Interviewer: A phenylalanine on a helix stands out at this site on 4-carboxymethyl-4-methylbutenolide mutase from Pseudomonas reinekei. The target sequence is: MIRILYLLVKPESMSHEQFRKECVVHFQMSAGMPGLHKYEVRLVAGNPTDTHVPYLDVGRIDAIGECWFASEEQYQVYMESDIRKAWFEHGKYFIGQLKPFVTEELV

The starting antibody Fv is: VH: EVQLVQSGAEVKKPGSSVKVSCKASGGNFRRSAISWVRQAPGQGLEWMGGIIRKLRVLNYAQKFQGRVTITADESTSTAYMELSSLRSEDTAVYYCARQGLPGEDIESLVVSWGQGTLVTVSS VL: NFMLTQPHSVSESPGKTVTISCTRSSGNSGFFLAYWYQQRPGSAPTTVIYRYDERPSGVPDRFSGSIDSSSNSASLTISGLKTEDEADYYCQSYDFYLFQMVFGGGTKLTVL

Predicted complex (target, then binder):
């Protein structure tokens, strides 16, 4: 299972309410994505403040997304799809900044 | 397998209201996109509105805005559609339709239909 | 928002192939998520194609769906026509911004 995690920051011109609606639109569109096993998005509700490890100093993060792919072959089907490209065009509209992470399952 | 069972046929007078129920069995009701679609005699399918509890979505077609109310009861897995100020042109079969959300089994993205509820509006 | 246009009727002989078109009126080229429903007289619609080309379990493989991005259209193709295929057929898509289903006007298929 290939899993890609995304940190999302809304555009400055977009309200939090509009950003939430666009996240729901993006999620609904994911039903049509060839090669995509699952898509999930969570809004950042807050940051815990009590930690004994130095806090990573990053700007505001508004949402966390995640894509799952069952295999490298399915990931390639997804990457080559014109349907995925249209999905990414919607992403350009409602995502001001994006940081992706390809992850590896440890446990 | 999702199954949808609707309430029985109704005969109504102009100016009254009707409330149609749609009980879902199978699947996850909170993650269900429930739509209400009507079909007048000899006519096509017309979307009236829809509700998705998980996503906090509740929308109505502009034609019915102000006359239609869609609600859902998660404890009974039942959706409701109420249409007020009935007119003769509201005579139709009313359907509920259900689709799962992305991230479930792919077969859950198949749209399931209720059996339909005939509402007749006559003097 | 957009409209879906279908031919009012089509007819074809048993054993032959028919294609029913569904054209989206406007919007940018790209994402056209199409569904197809069969409705026999007096019955509820049933899904024959979802996600533009997928068949639910129990739908014969002679039913197929496709999209053509260049013409902003979807098609339902039924090969090896049987008299039991005589029905009304609706295409449907979603307006994701309004969270609503959009239906075509329906096509009456006659099998002669």
């Amino acid at each position: 299972m290939i899993r890609i995690l995304y940190l999302l920051v809304k555009p400055e011109s977009m309200s939090h309410e509009q950003f939430r609606k666009e996240c729901v639109v993006h999620f609904q569109m994911s039903a049509g994505m060839p090669g995509l096993h699952k898509y999930e998005v969570r809004l950042v509700a807050g940051n815990p403040t009590d930690t004994h490890v130095p806090y990573l100093d990053v700007g505001r993060i508004d949402a966390i997304g995640e894509c799952w792919f069952a295999s490298e072959e399915q990931y390639q089907v997804y990457m080559e799809s014109d349907i995925r490209k249209a999905w990414f065009e919607h992403g350009k509209y409602f995502i001001g900044q994006l940081k992706p992470f390809v992850t590896e399952e440890l446990v | 397998e999702v199954q949808l069972v609707q309430s029985g046929a109704e005969v109504k007078k102009p100016g009254s209201s009707v409330k149609v129920s749609c009980k879902a069995s199978g699947g996850n009701f909170r993650r269900s996109a429930i739509s209400w679609v009507r079909q007048a005699p000899g006519q096509g399918l017309e979307w009236m509105g829809g509700i998705i509890r998980k996503l906090r979505v509740l929308n109505y077609a502009q034609k019915f805005q102000g006359r239609v109310t869609i609600t859902a009861d998660e404890s009974t897995s039942t959706a409701y559609m109420e249409l007020s100020s009935l007119r003769s042109e509201d005579t139709a079969v009313y359907y509920c339709a259900r689709q799962g959300l992305p991230g479930e089994d792919i077969e859950s993205l198949v749209v399931s239909w209720g059996q339909g509820t005939l509402v007749t509006v006559s003097s | 928002n957009f409209m879906l246009t279908q031919p009012h009727s089509v007819s074809e002989s048993p054993g032959k192939t028919v294609t029913i078109s569904c054209t989206r009126s406007s919007g940018n080229s790209g994402f056209f998520l199409a569904y197809w429903y069969q409705q026999r007289p007096g019955s509820a619609p049933t899904t024959v194609i979802y996600r533009y080309d997928e068949r639910p379990s129990g739908v014969p493989d002679r039913f197929s769906g496709s999209i053509d991005s260049s013409s902003n259209s979807a098609s339902l193709t039924i090969s090896g026509l049987k008299t039991e295929d005589e029905a009304d057929y609706y295409c449907q898509s979603y307006d994701f911004y309004l969270f609503q289903m959009v239906f075509g006007g329906g096509t009456k298929l006659t099998v002669l």

How do they meet?

Designer: All structures and binding effects here are computed predictions, not experimental findings. Numbering is sequential along each chain; antibody residues carry VH or VL, and the rest are the target's. That phenylalanine, Phe27, lies against VH Leu55, VH Leu101 and VH Pro102. Nearby, the VL loops cover Val24, Val25, Gln28, Met29, Met33 and Ile83, a mostly nonpolar surface.

Interviewer: Is the VL G30I/F96T variant a stronger binder than the start?

Designer: No, it is predicted to be weaker. VL Gly30 only grazes Ala86, while VL Phe96 rests on Gln28 and Met29. Small, polar threonine may cover that patch poorly, but the variant has no reliable pose, and neither mutation can be blamed alone.

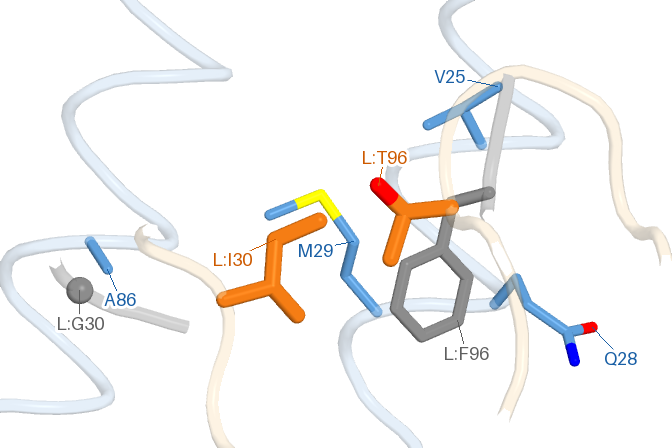
VL G30I/F96T is shown with old side chains gray, new ones orange, and target Val25, Gln28, Met29 and Ala86 blue. Dashes in these pictures mark polar contacts in a single prediction; a bond that most other predictions lack is treated as absent in the text.

Interviewer: What is the expected effect of VH I106G/V111P with VL E54K?

Designer: They are expected to enhance binding, and this becomes the current lead. None of these positions touches the target steadily, before or after. VL Phe31 loses Met33 and VL Arg51 loses its hydrogen bond to the Ala31 backbone, so contacts don't explain the gain.

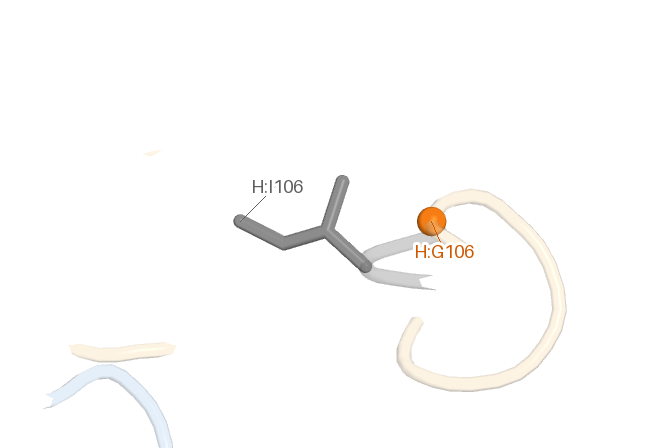
VH I106G is shown, with no target residue close enough to draw.

Interviewer: With VH A33K/R53L, is binding tightened or loosened?

Designer: Seemingly neither, as modelled, so the lead stays. Neither original residue has a steady contact. VH Lys33 gains a hydrogen bond to Gln28, while VH Leu53 remains unengaged. A new hydrogen bond need not pay, since its partners give up bonds to water.

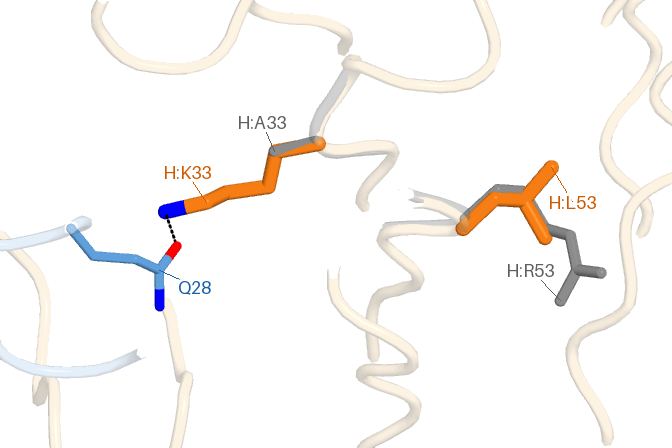
VH A33K/R53L is shown with target Gln28.

Interviewer: Is binding preserved in the VH R30S variant?

Designer: No, predicted binding is greatly reduced, and the mutation is dropped. VH Arg30 has no lasting target contact and the variant cannot be placed reliably, leaving the loss unexplained.

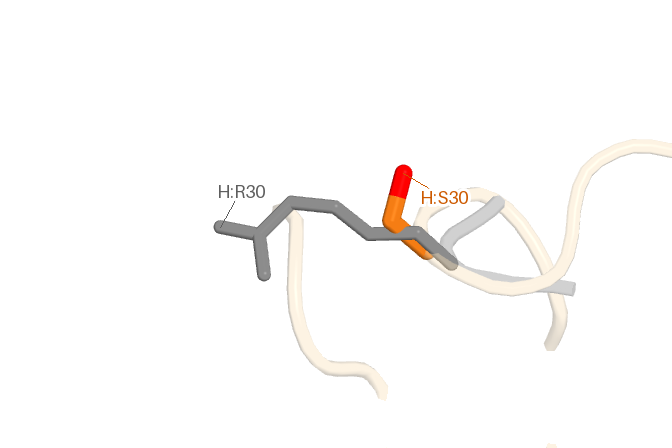
VH R30S is shown, with no target residue in range.

Interviewer: Would VH A33K with VL Y94D bind more weakly than the current lead, or more strongly?

Designer: More strongly, the prediction says, and both are kept. Neither position contacts the target steadily, before or after. Elsewhere, some packing is lost, but VL Phe31 regains Met33, and VL Arg51 and VL Tyr52 hydrogen-bond to the backbones of Ala31 and Gly32, respectively. The benefit may come indirectly, through how the loops sit.

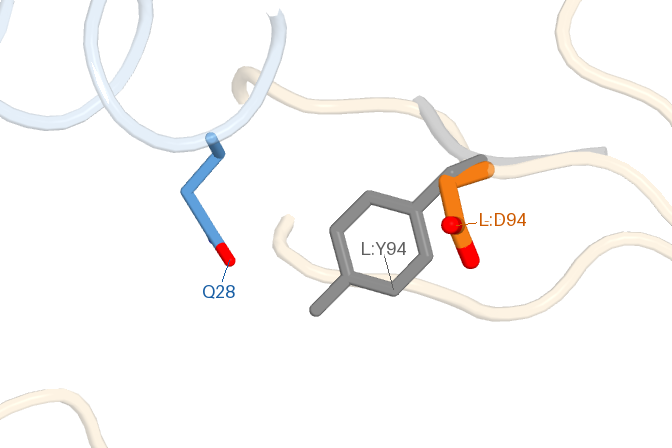
VL Y94D is shown with target Gln28.

Interviewer: Is the VL Y97T variant a stronger binder?

Designer: No, it is predicted to be equivalent, and tyrosine stays. VL Tyr97 hydrogen-bonds to Glu22 and His90 and leans on Val25; threonine merely brushes Lys21 and Val25. Those bonds apparently add little net benefit.

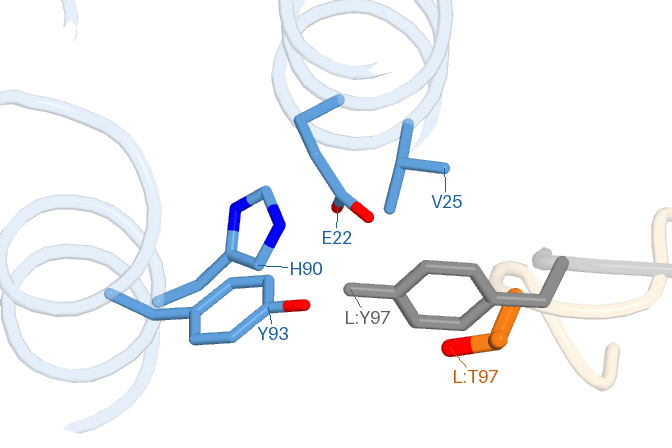
VL Y97T is shown with target Glu22, Val25, His90 and Tyr93.

Interviewer: What should VL G30L do to binding?

Designer: It is expected to diminish it, so glycine stays. VL Gly30 skims Asp82, Ile83 and Ala86, whereas leucine presses against Met29, Ala86 and His90. However, the bonds to the Ala31 and Gly32 backbones disappear. The added bulk may shift the antibody from a better fit.

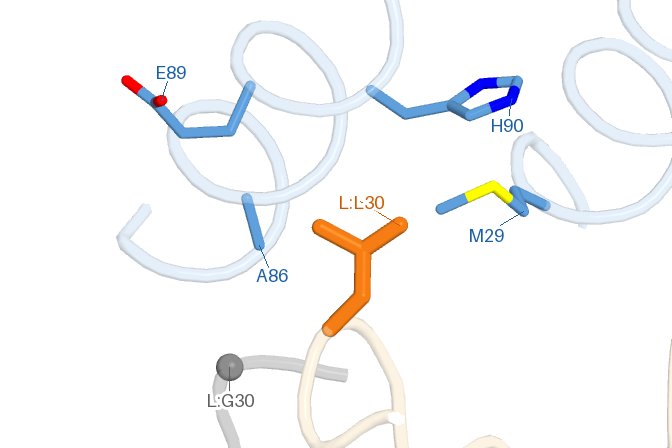
VL G30L is shown with target Met29, Ala86, Glu89 and His90, the old binder overlaid on the new pose.

Interviewer: With VH P102V and VL F31M, is binding tightened or loosened?

Designer: Greatly loosened, by the look of the prediction, and neither is kept. VH Pro102 sits against Phe27, Gln28 and Ala31, and VL Phe31 bridges Met29, Met33 and Ile83. No dependable pose emerges. Replacing two rings may disrupt both patches, but this trial cannot separate the effects.

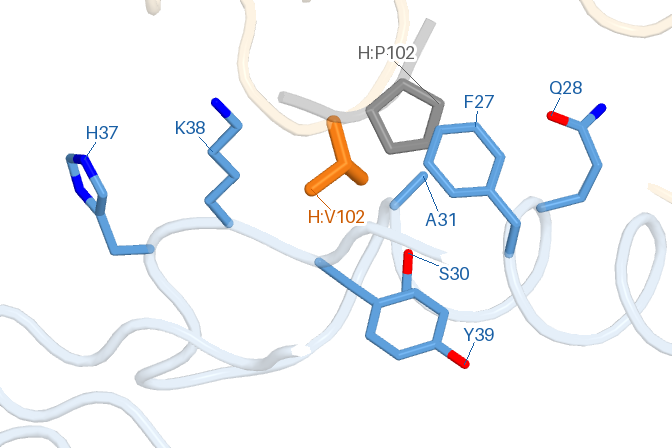
VH P102V is shown with target residues including Phe27, Gln28, Ser30 and Ala31.

Interviewer: Is binding preserved with VH R53L/D105N?

Designer: No, it is slightly reduced in the model, so the lead stands. Neither position engages the target steadily in either form. Some packing appears elsewhere, but the bonds to the Ala31 and Gly32 backbones go, suggesting a small indirect cost.

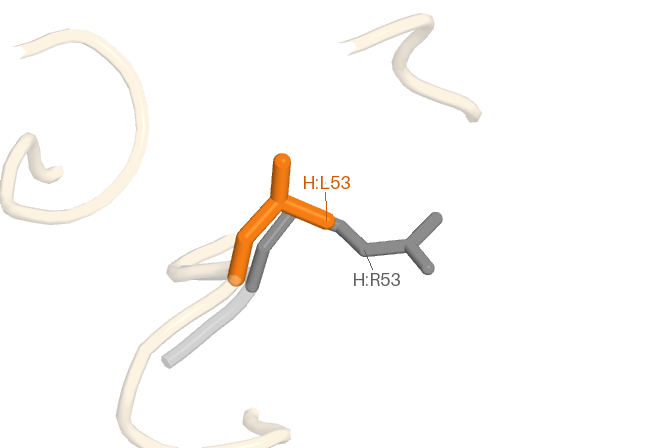
VH R53L is shown, with no target residue near enough to appear.

Interviewer: Would VL F96M bind more weakly or more strongly?

Designer: More strongly, most likely; on that prediction it becomes the current lead. Methionine keeps the packing against Gln28 and Met29, adds Val25, and hydrogen-bonds to Gln28 through its own backbone. Its flexibility may let the loop settle, although VL Arg51 loses its bond to Ala31.

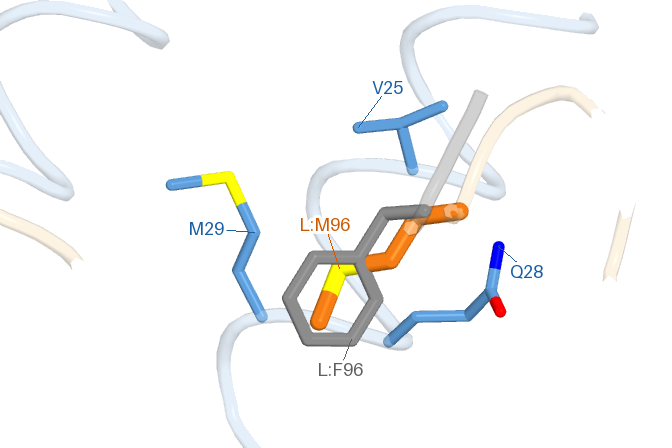
VL F96M is shown with target Val25, Gln28 and Met29.

Interviewer: Is the VL Y52W variant a stronger binder?

Designer: No, it is computed to be equivalent, and is not adopted. Tyrosine covers Gly32 and Ile83, and the larger tryptophan also reaches Met33. VL Phe31 loses Ile83, however, so the rings may simply redistribute coverage of one patch.

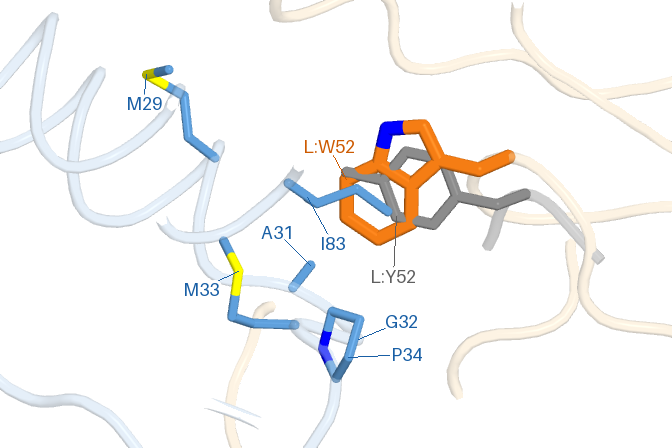
VL Y52W is shown with target residues including Gly32, Met33 and Ile83.

Interviewer: What is the expected effect of VL N28I?

Designer: It is expected to enhance binding, and is carried forward. Asparagine hardly reaches Ala86 and Glu89, whereas isoleucine lies against Met29, plausibly a better match between nonpolar side chains. VL Phe31 also recovers Met33, and VL Tyr52 bonds to the Gly32 backbone.

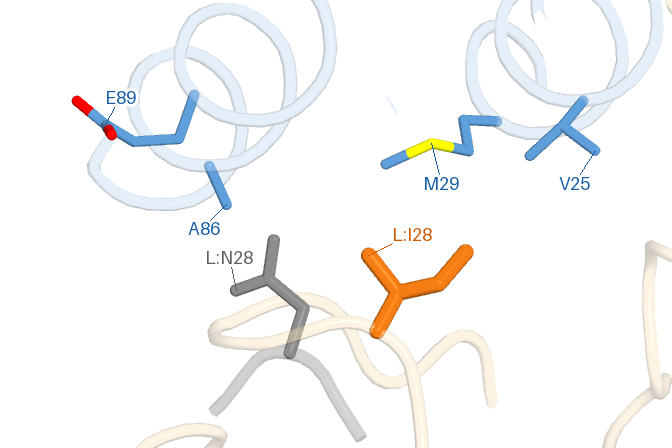
VL N28I is shown with target Val25, Met29, Ala86 and Glu89.

Interviewer: Does VH P102I tighten or loosen binding?

Designer: Seemingly neither, in the model, so proline stays. Isoleucine keeps Phe27 and Ala31, trading Gln28 for Ser30, Leu36 and His37. VH Glu104 gains a salt bridge to Lys38, but VL Met96 loses its bond to Gln28. The changes may cancel.

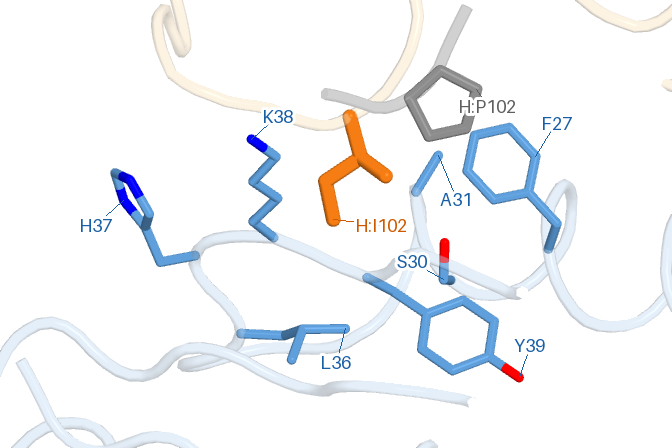
VH P102I is shown with target residues including Phe27, Ser30, Ala31, Leu36 and His37.

Interviewer: Is binding preserved with the reversal, VL M96F?

Designer: Yes, predicted binding is essentially preserved, and methionine stays. Phenylalanine now makes the same backbone bond to Gln28, covering Val25 as well as Gln28 and Met29. Methionine's earlier advantage may therefore depend on its surroundings, which now include VL Ile28.

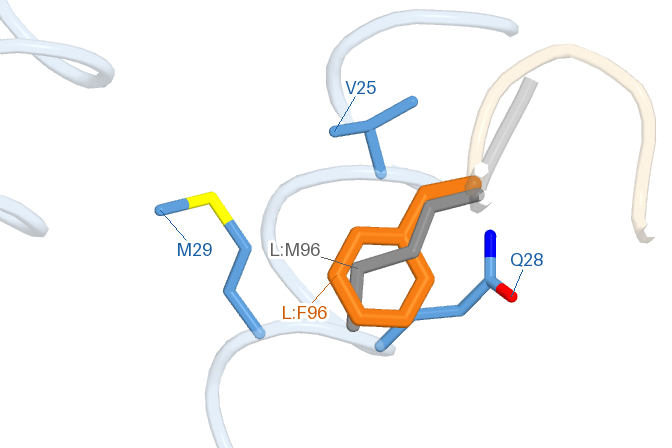
VL M96F is shown with target Val25, Gln28 and Met29.

Interviewer: Would VL I28V/S29W/R51M bind more weakly or more strongly?

Designer: Far more weakly, by prediction, so the lead holds. VL Ile28 contacts Met29, VL Ser29 grazes Ala86, and VL Arg51 bonds to the Ala31 backbone. Shorter reach, added bulk or the lost hydrogen-bond donor could each matter; without a trustworthy pose or single mutations, the cause stays open.

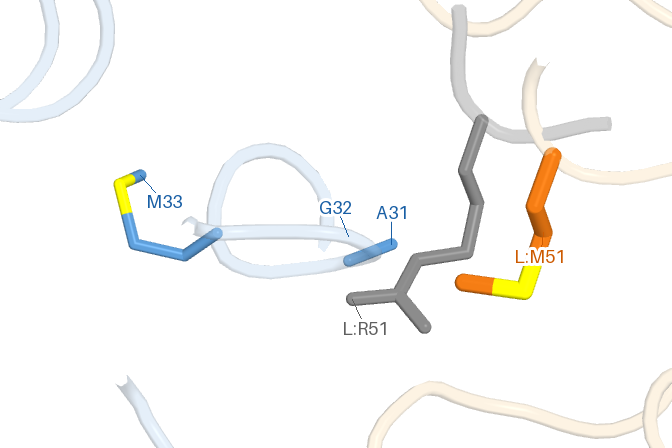
VL R51M is shown with target Ala31, Gly32 and Met33.

Interviewer: Is VL M96Y a stronger binder than the current lead?

Designer: No, it is modelled as weaker and set aside. Tyrosine keeps the packing on Gln28 and Met29 and adds Val25, but lacks the backbone bond to Gln28, and VL Tyr52 loses Gly32. Since phenylalanine is tolerated, the extra hydroxyl is the likely difficulty.

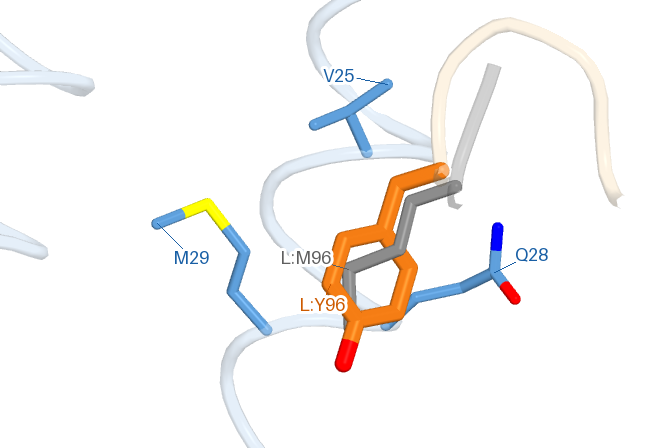
VL M96Y is shown with target Val25, Gln28 and Met29.

Interviewer: What effect is expected from VL M96L?

Designer: Essentially none is expected, so the lead is unchanged. Leucine retains methionine's packing and backbone bond to Gln28 and adds Val25, though VL Tyr52 loses its bond to Gly32. Several nonpolar shapes seem to fit here.

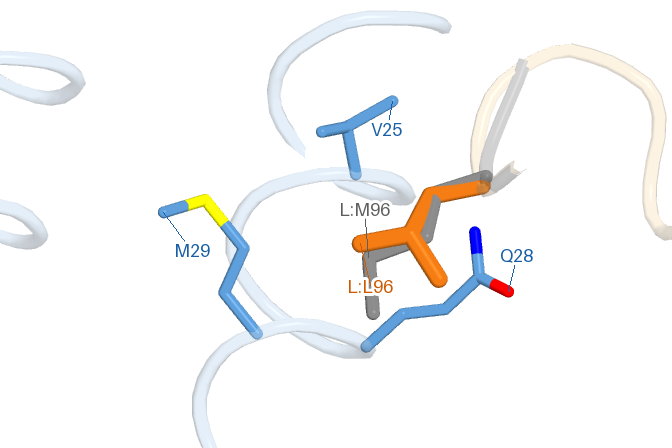
VL M96L is shown with target Val25, Gln28 and Met29.

Interviewer: Which design is best overall?

Designer: The one carrying VH A33K/I106G/V111P and VL N28I/E54K/Y94D/F96M. It is predicted to bind far better than the start, with a confidently modelled interface. Its sequence is: VH: EVQLVQSGAEVKKPGSSVKVSCKASGGNFRRSKISWVRQAPGQGLEWMGGIIRKLRVLNYAQKFQGRVTITADESTSTAYMELSSLRSEDTAVYYCARQGLPGEDGESLVPSWGQGTLVTVSS VL: NFMLTQPHSVSESPGKTVTISCTRSSGISGFFLAYWYQQRPGSAPTTVIYRYDKRPSGVPDRFSGSIDSSSNSASLTISGLKTEDEADYYCQSDDMYLFQMVFGGGTKLTVL

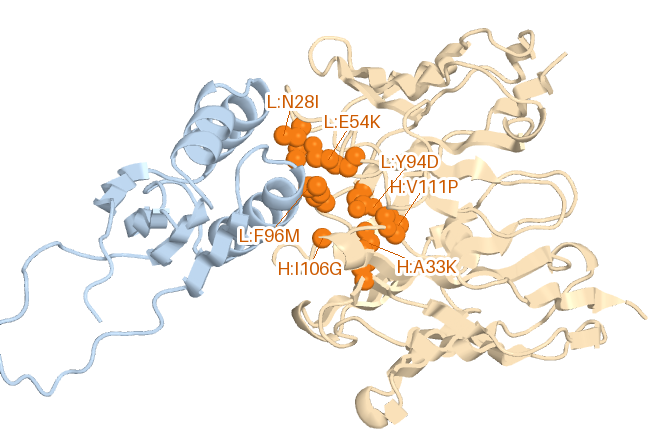
The final complex is shown with the target pale blue, the binder pale orange, and side chains that differ from the start as orange spheres.

Interviewer: What does this target want from a binder?

Designer: The predictions favor nonpolar coverage of its helical surface, edged with hydrogen bonds. VH Leu101 and VH Pro102 cover Phe27, with isoleucine tolerated in place of the proline. Met29 is surrounded by aliphatic VL Ile28, aromatic VL Phe31 and VL position 96, where methionine, leucine or phenylalanine serves when the backbone can bond to Gln28. VL Phe99 covers Val24 and Gln28, while VL Arg51 and VL Tyr52 offer donors to the backbone at Ala31 and Gly32. VL position 52 also accepts tryptophan, and VL position 97 threonine.

The predictions disfavor bulk at VL Gly30, tyrosine at VL position 96 and serine at VH position 30, as well as VH P102V with VL F31M, and VL I28V/S29W/R51M. They give no reason to pursue extra contacts for their own sake, especially where these displace existing ones.